The starting design is an antibody Fv modelled against ferredoxin-type protein NapF from a Rhodocyclaceae bacterium.

Target sequence: MRSSGASSLQPQRRLFLLGRVVSRTFPRPPGTLPDADLASQCDACGLCAQACPSHIIVMTERLPRLDFSAGECTFCQRCGEACPTGAIRPSEERRLSWQATIGAACLAIRGVECRTCGEHCDARAIRFRPVAGRPRLPEVDPESCTGCGACMAPCPTAAIEFNPMTECTA

Starting design: VH: EVQLVQSGAEVKKPGESLRISCKGSGYDFTSSIISWVRQMPGKGLEWMGRILIRFDIINYSPSFQGHVTLSADKSISTAYLQWSSLKASDTAIYYCARQGYKYYHESDSWGQGTLVTVSS VL: DIQMTQSPSSLSASVGDRVTITCRASQSFSKNLNWYQQKPGKAPKLLIYAVDKLQSGVPSRFSGRLSGTDFTLTISSLQPEDFATYYCQQRDYPLITFGQGTKVEIK

Here is the predicted structure of the unmutated complex.
Amino acid sequence: MRSSGASSLQPQRRLFLLGRVVSRTFPRPPGTLPDADLASQCDACGLCAQACPSHIIVMTERLPRLDFSAGECTFCQRCGEACPTGAIRPSEERRLSWQATIGAACLAIRGVECRTCGEHCDARAIRFRPVAGRPRLPEVDPESCTGCGACMAPCPTAAIEFNPMTECTA
Amino acid sequence: EVQLVQSGAEVKKPGESLRISCKGSGYDFTSSIISWVRQMPGKGLEWMGRILIRFDIINYSPSFQGHVTLSADKSISTAYLQWSSLKASDTAIYYCARQGYKYYHESDSWGQGTLVTVSS
Amino acid sequence: DIQMTQSPSSLSASVGDRVTITCRASQSFSKNLNWYQQKPGKAPKLLIYAVDKLQSGVPSRFSGRLSGTDFTLTISSLQPEDFATYYCQQRDYPLITFGQGTKVEIK
Repeated sequence: MRSSGASSLQPQRRLFLLGRVVSRTFPRPPGTLPDADLASQCDACGLCAQACPSHIIVMTERLPRLDFSAGECTFCQRCGEACPTGAIRPSEERRLSWQATIGAACLAIRGVECRTCGEHCDARAIRFRPVAGRPRLPEVDPESCTGCGACMAPCPTAAIEFNPMTECTA
Repeated sequence: EVQLVQSGAEVKKPGESLRISCKGSGYDFTSSIISWVRQMPGKGLEWMGRILIRFDIINYSPSFQGHVTLSADKSISTAYLQWSSLKASDTAIYYCARQGYKYYHESDSWGQGTLVTVSS
Repeated sequence: DIQMTQSPSSLSASVGDRVTITCRASQSFSKNLNWYQQKPGKAPKLLIYAVDKLQSGVPSRFSGRLSGTDFTLTISSLQPEDFATYYCQQRDYPLITFGQGTKVEIK
């Protein structure tokens, strides 16, 4: 499958900035087995993608991943309910393992008034910090962010990335 | 306690229509996935397709696409396998199977099979 | 396309013997492979799912393994109730296919 391009995580090149190797992992639907077990239980049928009301599940390398360019996860559990093999289970957890971060392309960071990400964040995880003589700057509260992806597609400059929570910045 | 009970044996002629049934009990039928498997006389097993009851989503094996129809009636906990026009080569035992306890293969319950005989 | 070649087609064994049945995939994008047991006149029964995971209620003498392109079912000490036909099933949608079957007979 051809890459959608602007996925939630760019697959490399943090190595030059941080001196570290970037992992090739993807955000998974809520309730998905760990990657080690996922390959042996998923039958690559794509039923989870068909069941997703937001159409954000894409089969990549025959395994399900989230692509927030089409919308958000509403935590509806339909993907787990549709899975025939148990590779995805219905989950009552309303938090994904990845969260949003605001990148340098953000209009507010570049001096242009923009609050679009905050207007789409039902968890109220994005706050706008006042800065003298400049537009307010968006900041993601890691304690409040559910990782739902709702803020990504509306961003006019695609400034929002999703990273695993273990790489979260306070 | 989980049971899948299939309709009785059928004797038909080529060109006739047929619908056989698989009634589930002892579990939440709507949350289940029902697969259908054919076994021709003296032969192995062939996967025909599955229906995700809750979503009414159907996957067919390419070999059976367009030849059979899967459906279900949630109100009576029953899944169906249907032919609009039987062929002599449809002579076989047909099994329904529930795959997984809800979302796993931890329980695997099969119906007793329905013998369909199609003879000219 | 994935083709499953199951071998042997039949075998004779005694109670207590170690029995190994092989399914070879022509290629595999998925490791989702099940093993089923079928006795004459009865519906099949799931033994092993996801290559090596034992279904609830199945005796521990049954085990599954993947080595290279070979999936194997092993019965470590054959019991009288184990004489049956065994099928592998590759679940690499849309081609979900069973192997041809292996009949395990007494003697």

All structures and outcomes here are computed, and none is confirmed by experiment. Numbering runs sequentially along each chain, with binder residues marked VH or VL.

VH Leu52, Arg54, Phe55 and Asn59 cover a helical patch formed by target Leu47, Ala51, Arg78, Glu81 and Ala82. VH Ile33 and Arg50 rest against target Pro84, and that arginine also forms a salt bridge with target Asp43. VL meets the target from Gln41 to Cys45 and at Arg62.

Round 1 tries VH I33V, trimming a side chain that lies against target Pro84. Of the two, the starting design and the variant, the better predicted binder is the starting design. The variant cannot be placed reliably, perhaps because the missing carbon is needed to reach the proline.

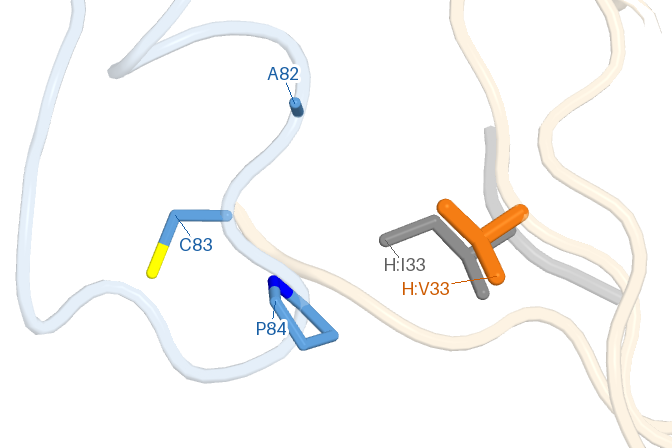
VH I33V is overlaid on the earlier pose near target Ala82, Cys83 and Pro84, with the old side chain gray, the new one orange and target residues blue. The close-ups each come from a single predicted structure, whose polar contacts are dashed; the description keeps to bonds found in a majority of the models.

Round 2 makes VL R91S, replacing an arginine that only grazes target Asp43 and Thr85. The thing to know is that it greatly weakens the predicted interaction. No dependable pose emerges, and such light contacts do not explain so large a loss.

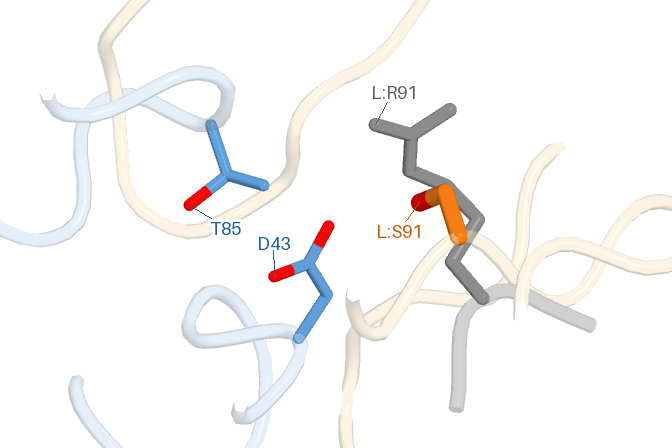
VL R91S is overlaid on the earlier pose beside target Asp43 and Thr85.

Round 3 puts an aromatic ring at the same site with VL R91Y. Predicted affinity declines sharply, again with no settled pose. Since small and large neutral replacements both fail, the positive charge near target Asp43 may be what matters.

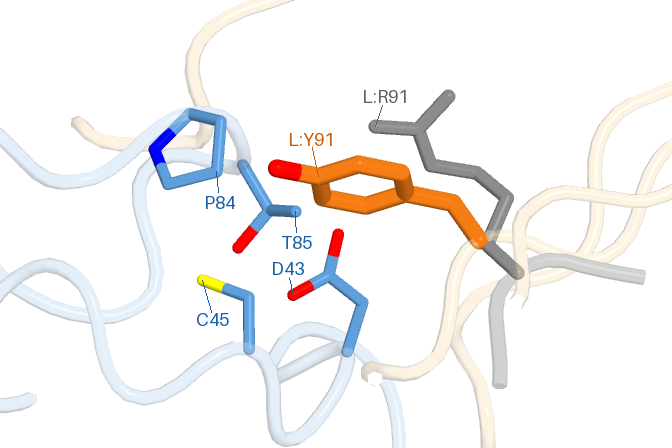
VL R91Y is overlaid on the earlier pose among target Asp43, Cys45, Pro84 and Thr85.

Round 4 tries VL S30D, where serine hydrogen-bonds to the backbone of target Cys42. Of the two, the starting design is by far the better predicted binder. The variant's placement is uncertain, but aspartate lacks serine's hydroxyl donor and may be repelled by target Asp43.

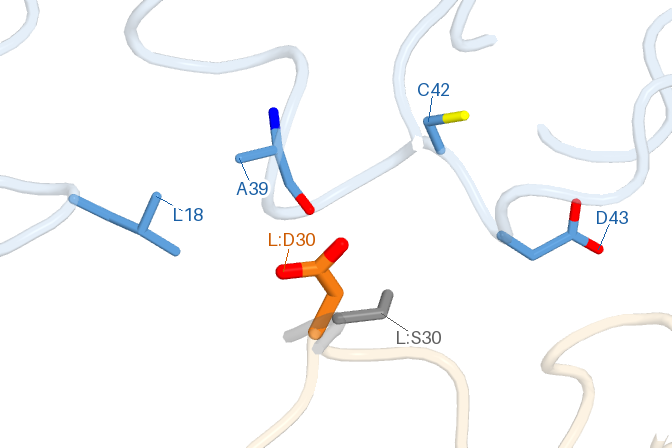
VL S30D is shown with target Leu18, Ala39, Cys42 and Asp43.

Round 5 makes VH R54K, exchanging an arginine that leans on target Glu81. This change strengthens the predicted interaction, and the variant becomes the working design. Lysine keeps the contact and adds a salt bridge to that glutamate, a likely source of the gain. The pose also shifts: VH Ile57 meets target Ala51, VL Lys31 forms a backbone hydrogen bond with target Ser40, and VL Ala50 leaves target Gln41.

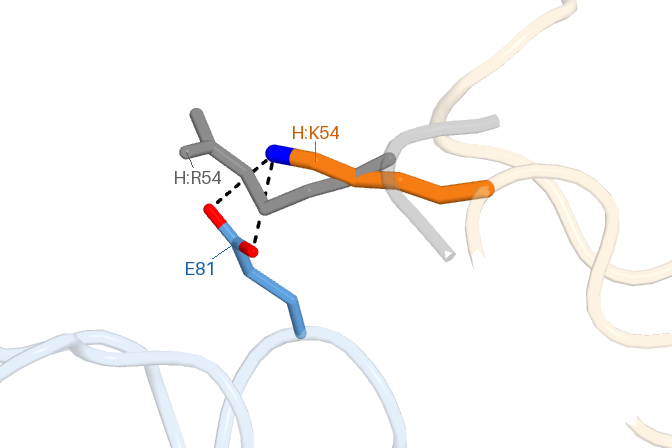
VH R54K is shown beside target Glu81.

Round 6 tries VH I57T, where isoleucine now lies against target Gln50 and Ala51. For this variant, computed affinity falls steeply. There is no reliable pose, though a smaller, more polar side chain would plausibly cover this helix less well.

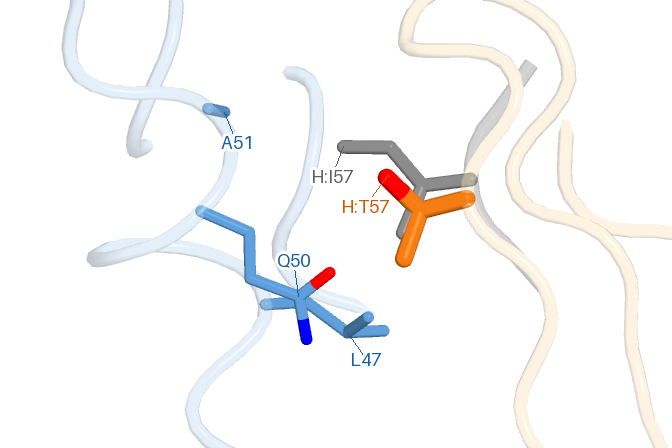
VH I57T is overlaid on the earlier pose near target Leu47, Gln50 and Ala51.

Round 7 combines VH F55W and VL Y93L. The phenylalanine nestles among target Ala51, Arg78, Glu81 and Ala82, while the tyrosine touches target Cys45 and hydrogen-bonds through its backbone to target Asp43 and Arg62. Between this variant and the working design, the predictions strongly favor the working design. The variant finds no clear pose. Tryptophan may be too bulky, but neither change is tested alone.

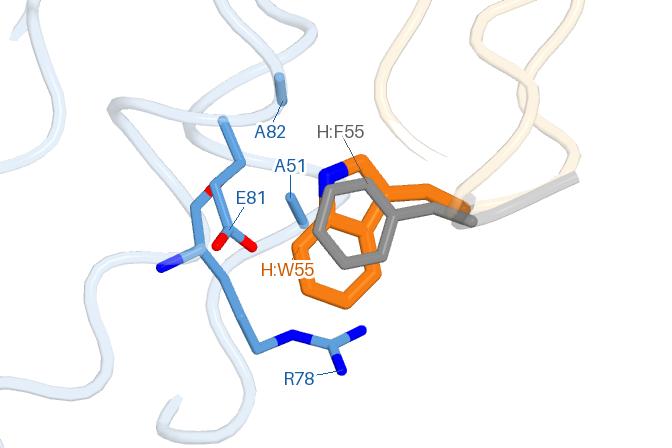
VH F55W is overlaid on the earlier pose among target Ala51, Arg78, Glu81 and Ala82.

Round 8 returns to the isoleucine beside target Gln50 and Ala51 with VH I57D. The change greatly weakens the modelled interaction and leaves the pose unresolved. Together with the threonine result, this suggests that the site needs nonpolar bulk.

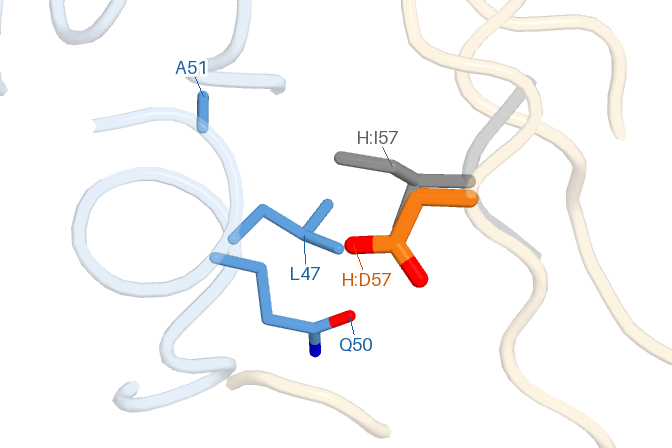
VH I57D is overlaid on the earlier pose near target Leu47, Gln50 and Ala51.

Round 9 pairs VH K102Y, at a lysine with no consistent target contact, with VL Y93G, at the tyrosine that meets target Asp43, Cys45 and Arg62. Predicted affinity improves, and both changes join the working design. VH Tyr102 makes a backbone-to-backbone hydrogen bond with target Pro84 and lies against target Gly86. VL Gly93 keeps only the backbone bond to target Asp43, which needs no side chain.

As the pose shifts, VH Asn59 gains a hydrogen bond to target Gln50 and leaves target Leu47, and VH Tyr101 bonds to the backbone of target Glu81. The salt bridge from VH Arg50 to target Asp43 is lost, as is the bond from VL Lys31 to target Ser40. A closer fit around the target's Pro84 loop may outweigh these losses, but the credit cannot be divided between the changes.

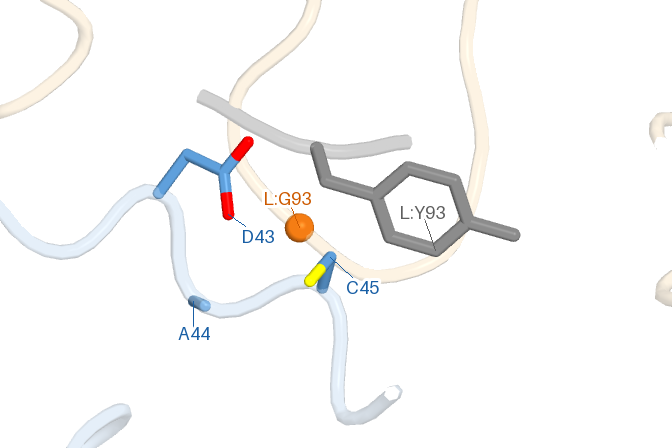
VL Y93G is shown with target Asp43, Ala44 and Cys45.

Round 10 makes VH N59K, replacing the asparagine bonded to target Gln50. Of the two, the working design is expected to bind far better. The variant has no trustworthy pose; a longer, charged side chain probably cannot reproduce that hydrogen bond's geometry.

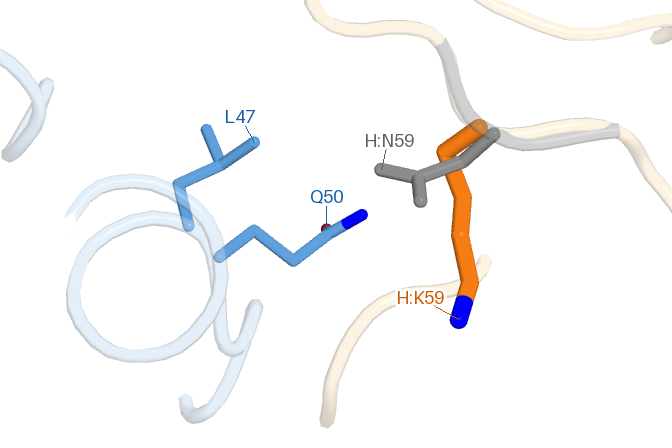
VH N59K is overlaid on the earlier pose beside target Leu47 and Gln50.

Round 11 tries VH F55G, removing the ring that rests on target Arg78, Glu81 and Ala82. The thing to know is that it severely weakens the predicted interaction. No firm placement results, likely because glycine leaves the helix uncovered and loosens the binder's loop.

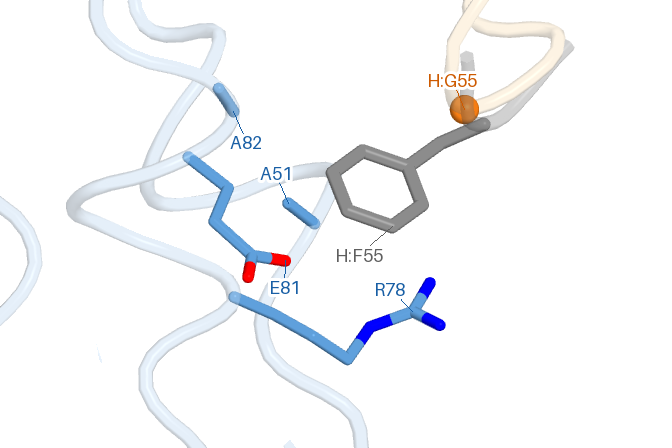
VH F55G is overlaid on the earlier pose among target Ala51, Arg78, Glu81 and Ala82.

Round 12 makes VL D92H, at an aspartate that now just brushes target Asp43 and Ala44. Modelled affinity drops sharply, and the pose is uncertain. This aspartate pairs with target Arg62 in the starting design, so its negative charge may still help.

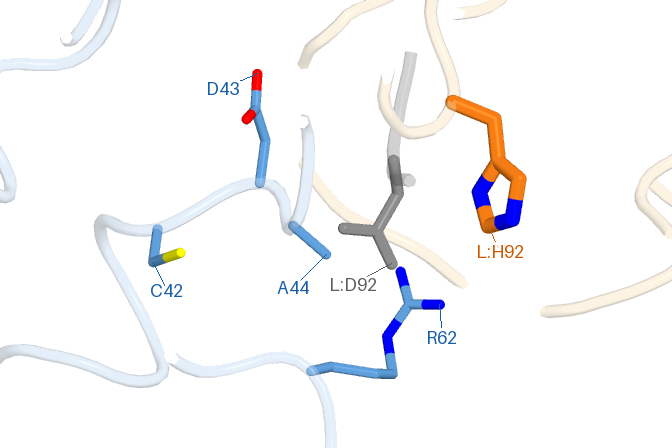
VL D92H is shown with target Cys42, Asp43, Ala44 and Arg62.

Round 13 tries VH L52M, where leucine touches target Ala82. Neither the variant nor the working design is clearly the better predicted binder, so leucine stays. Methionine keeps that contact and reaches target Leu47, while VH Tyr101 loses its bond to target Glu81. The gain and loss may cancel.

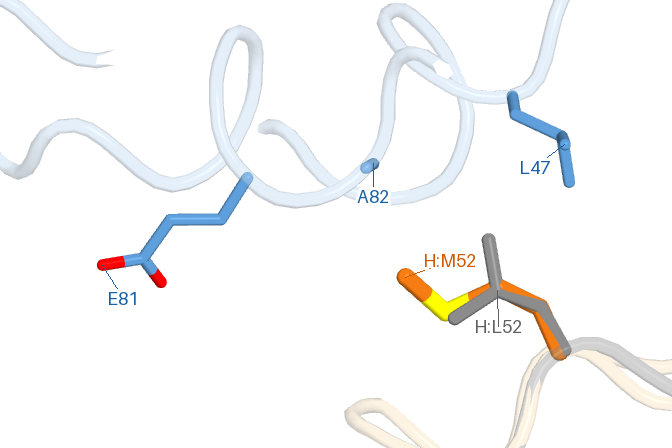
VH L52M is shown with target Leu47, Glu81 and Ala82.

Round 14 makes VH Y101M, replacing the tyrosine bonded to the backbone of target Glu81. The change strengthens the predicted interaction and is kept. Methionine settles against target Ala82, Cys83 and Pro84, suggesting that flexible nonpolar packing is worth more here than the hydrogen bond.

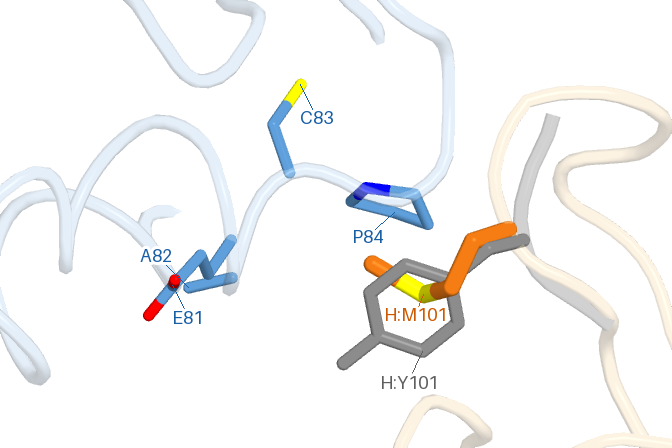
VH Y101M is shown with target Glu81, Ala82, Cys83 and Pro84.

The best design overall carries VH R54K, Y101M and K102Y with VL Y93G, and is predicted to bind far better than the start.

Final design: VH: EVQLVQSGAEVKKPGESLRISCKGSGYDFTSSIISWVRQMPGKGLEWMGRILIKFDIINYSPSFQGHVTLSADKSISTAYLQWSSLKASDTAIYYCARQGMYYYHESDSWGQGTLVTVSS VL: DIQMTQSPSSLSASVGDRVTITCRASQSFSKNLNWYQQKPGKAPKLLIYAVDKLQSGVPSRFSGRLSGTDFTLTISSLQPEDFATYYCQQRDGPLITFGQGTKVEIK

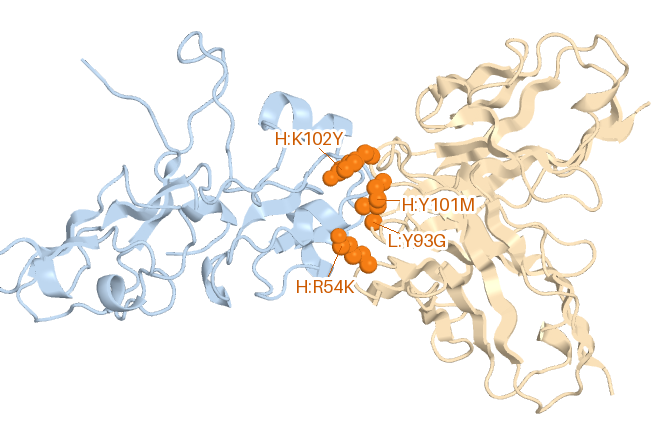
The final complex shows the target in pale blue and the binder in pale orange, with changed side chains as orange spheres.

The predictions favor nonpolar cover over the target's helices and Pro84 loop: isoleucine at VH 33 and 57, phenylalanine at VH 55, methionine at VH 101, and leucine or methionine at VH 52. Around that core, they favor VH Lys54 for target Glu81, VH Asn59 for target Gln50, and VL Asp92, whose salt bridge with target Arg62 is present in the final model. VL Ser30 and Arg91 are best retained, while VH Tyr102 and VL Gly93 are supported only as a pair. The changes to avoid are shrinking the nonpolar side chains or making them polar, adding charge at VL 30 or VH 59, and removing it at VL 91 or 92.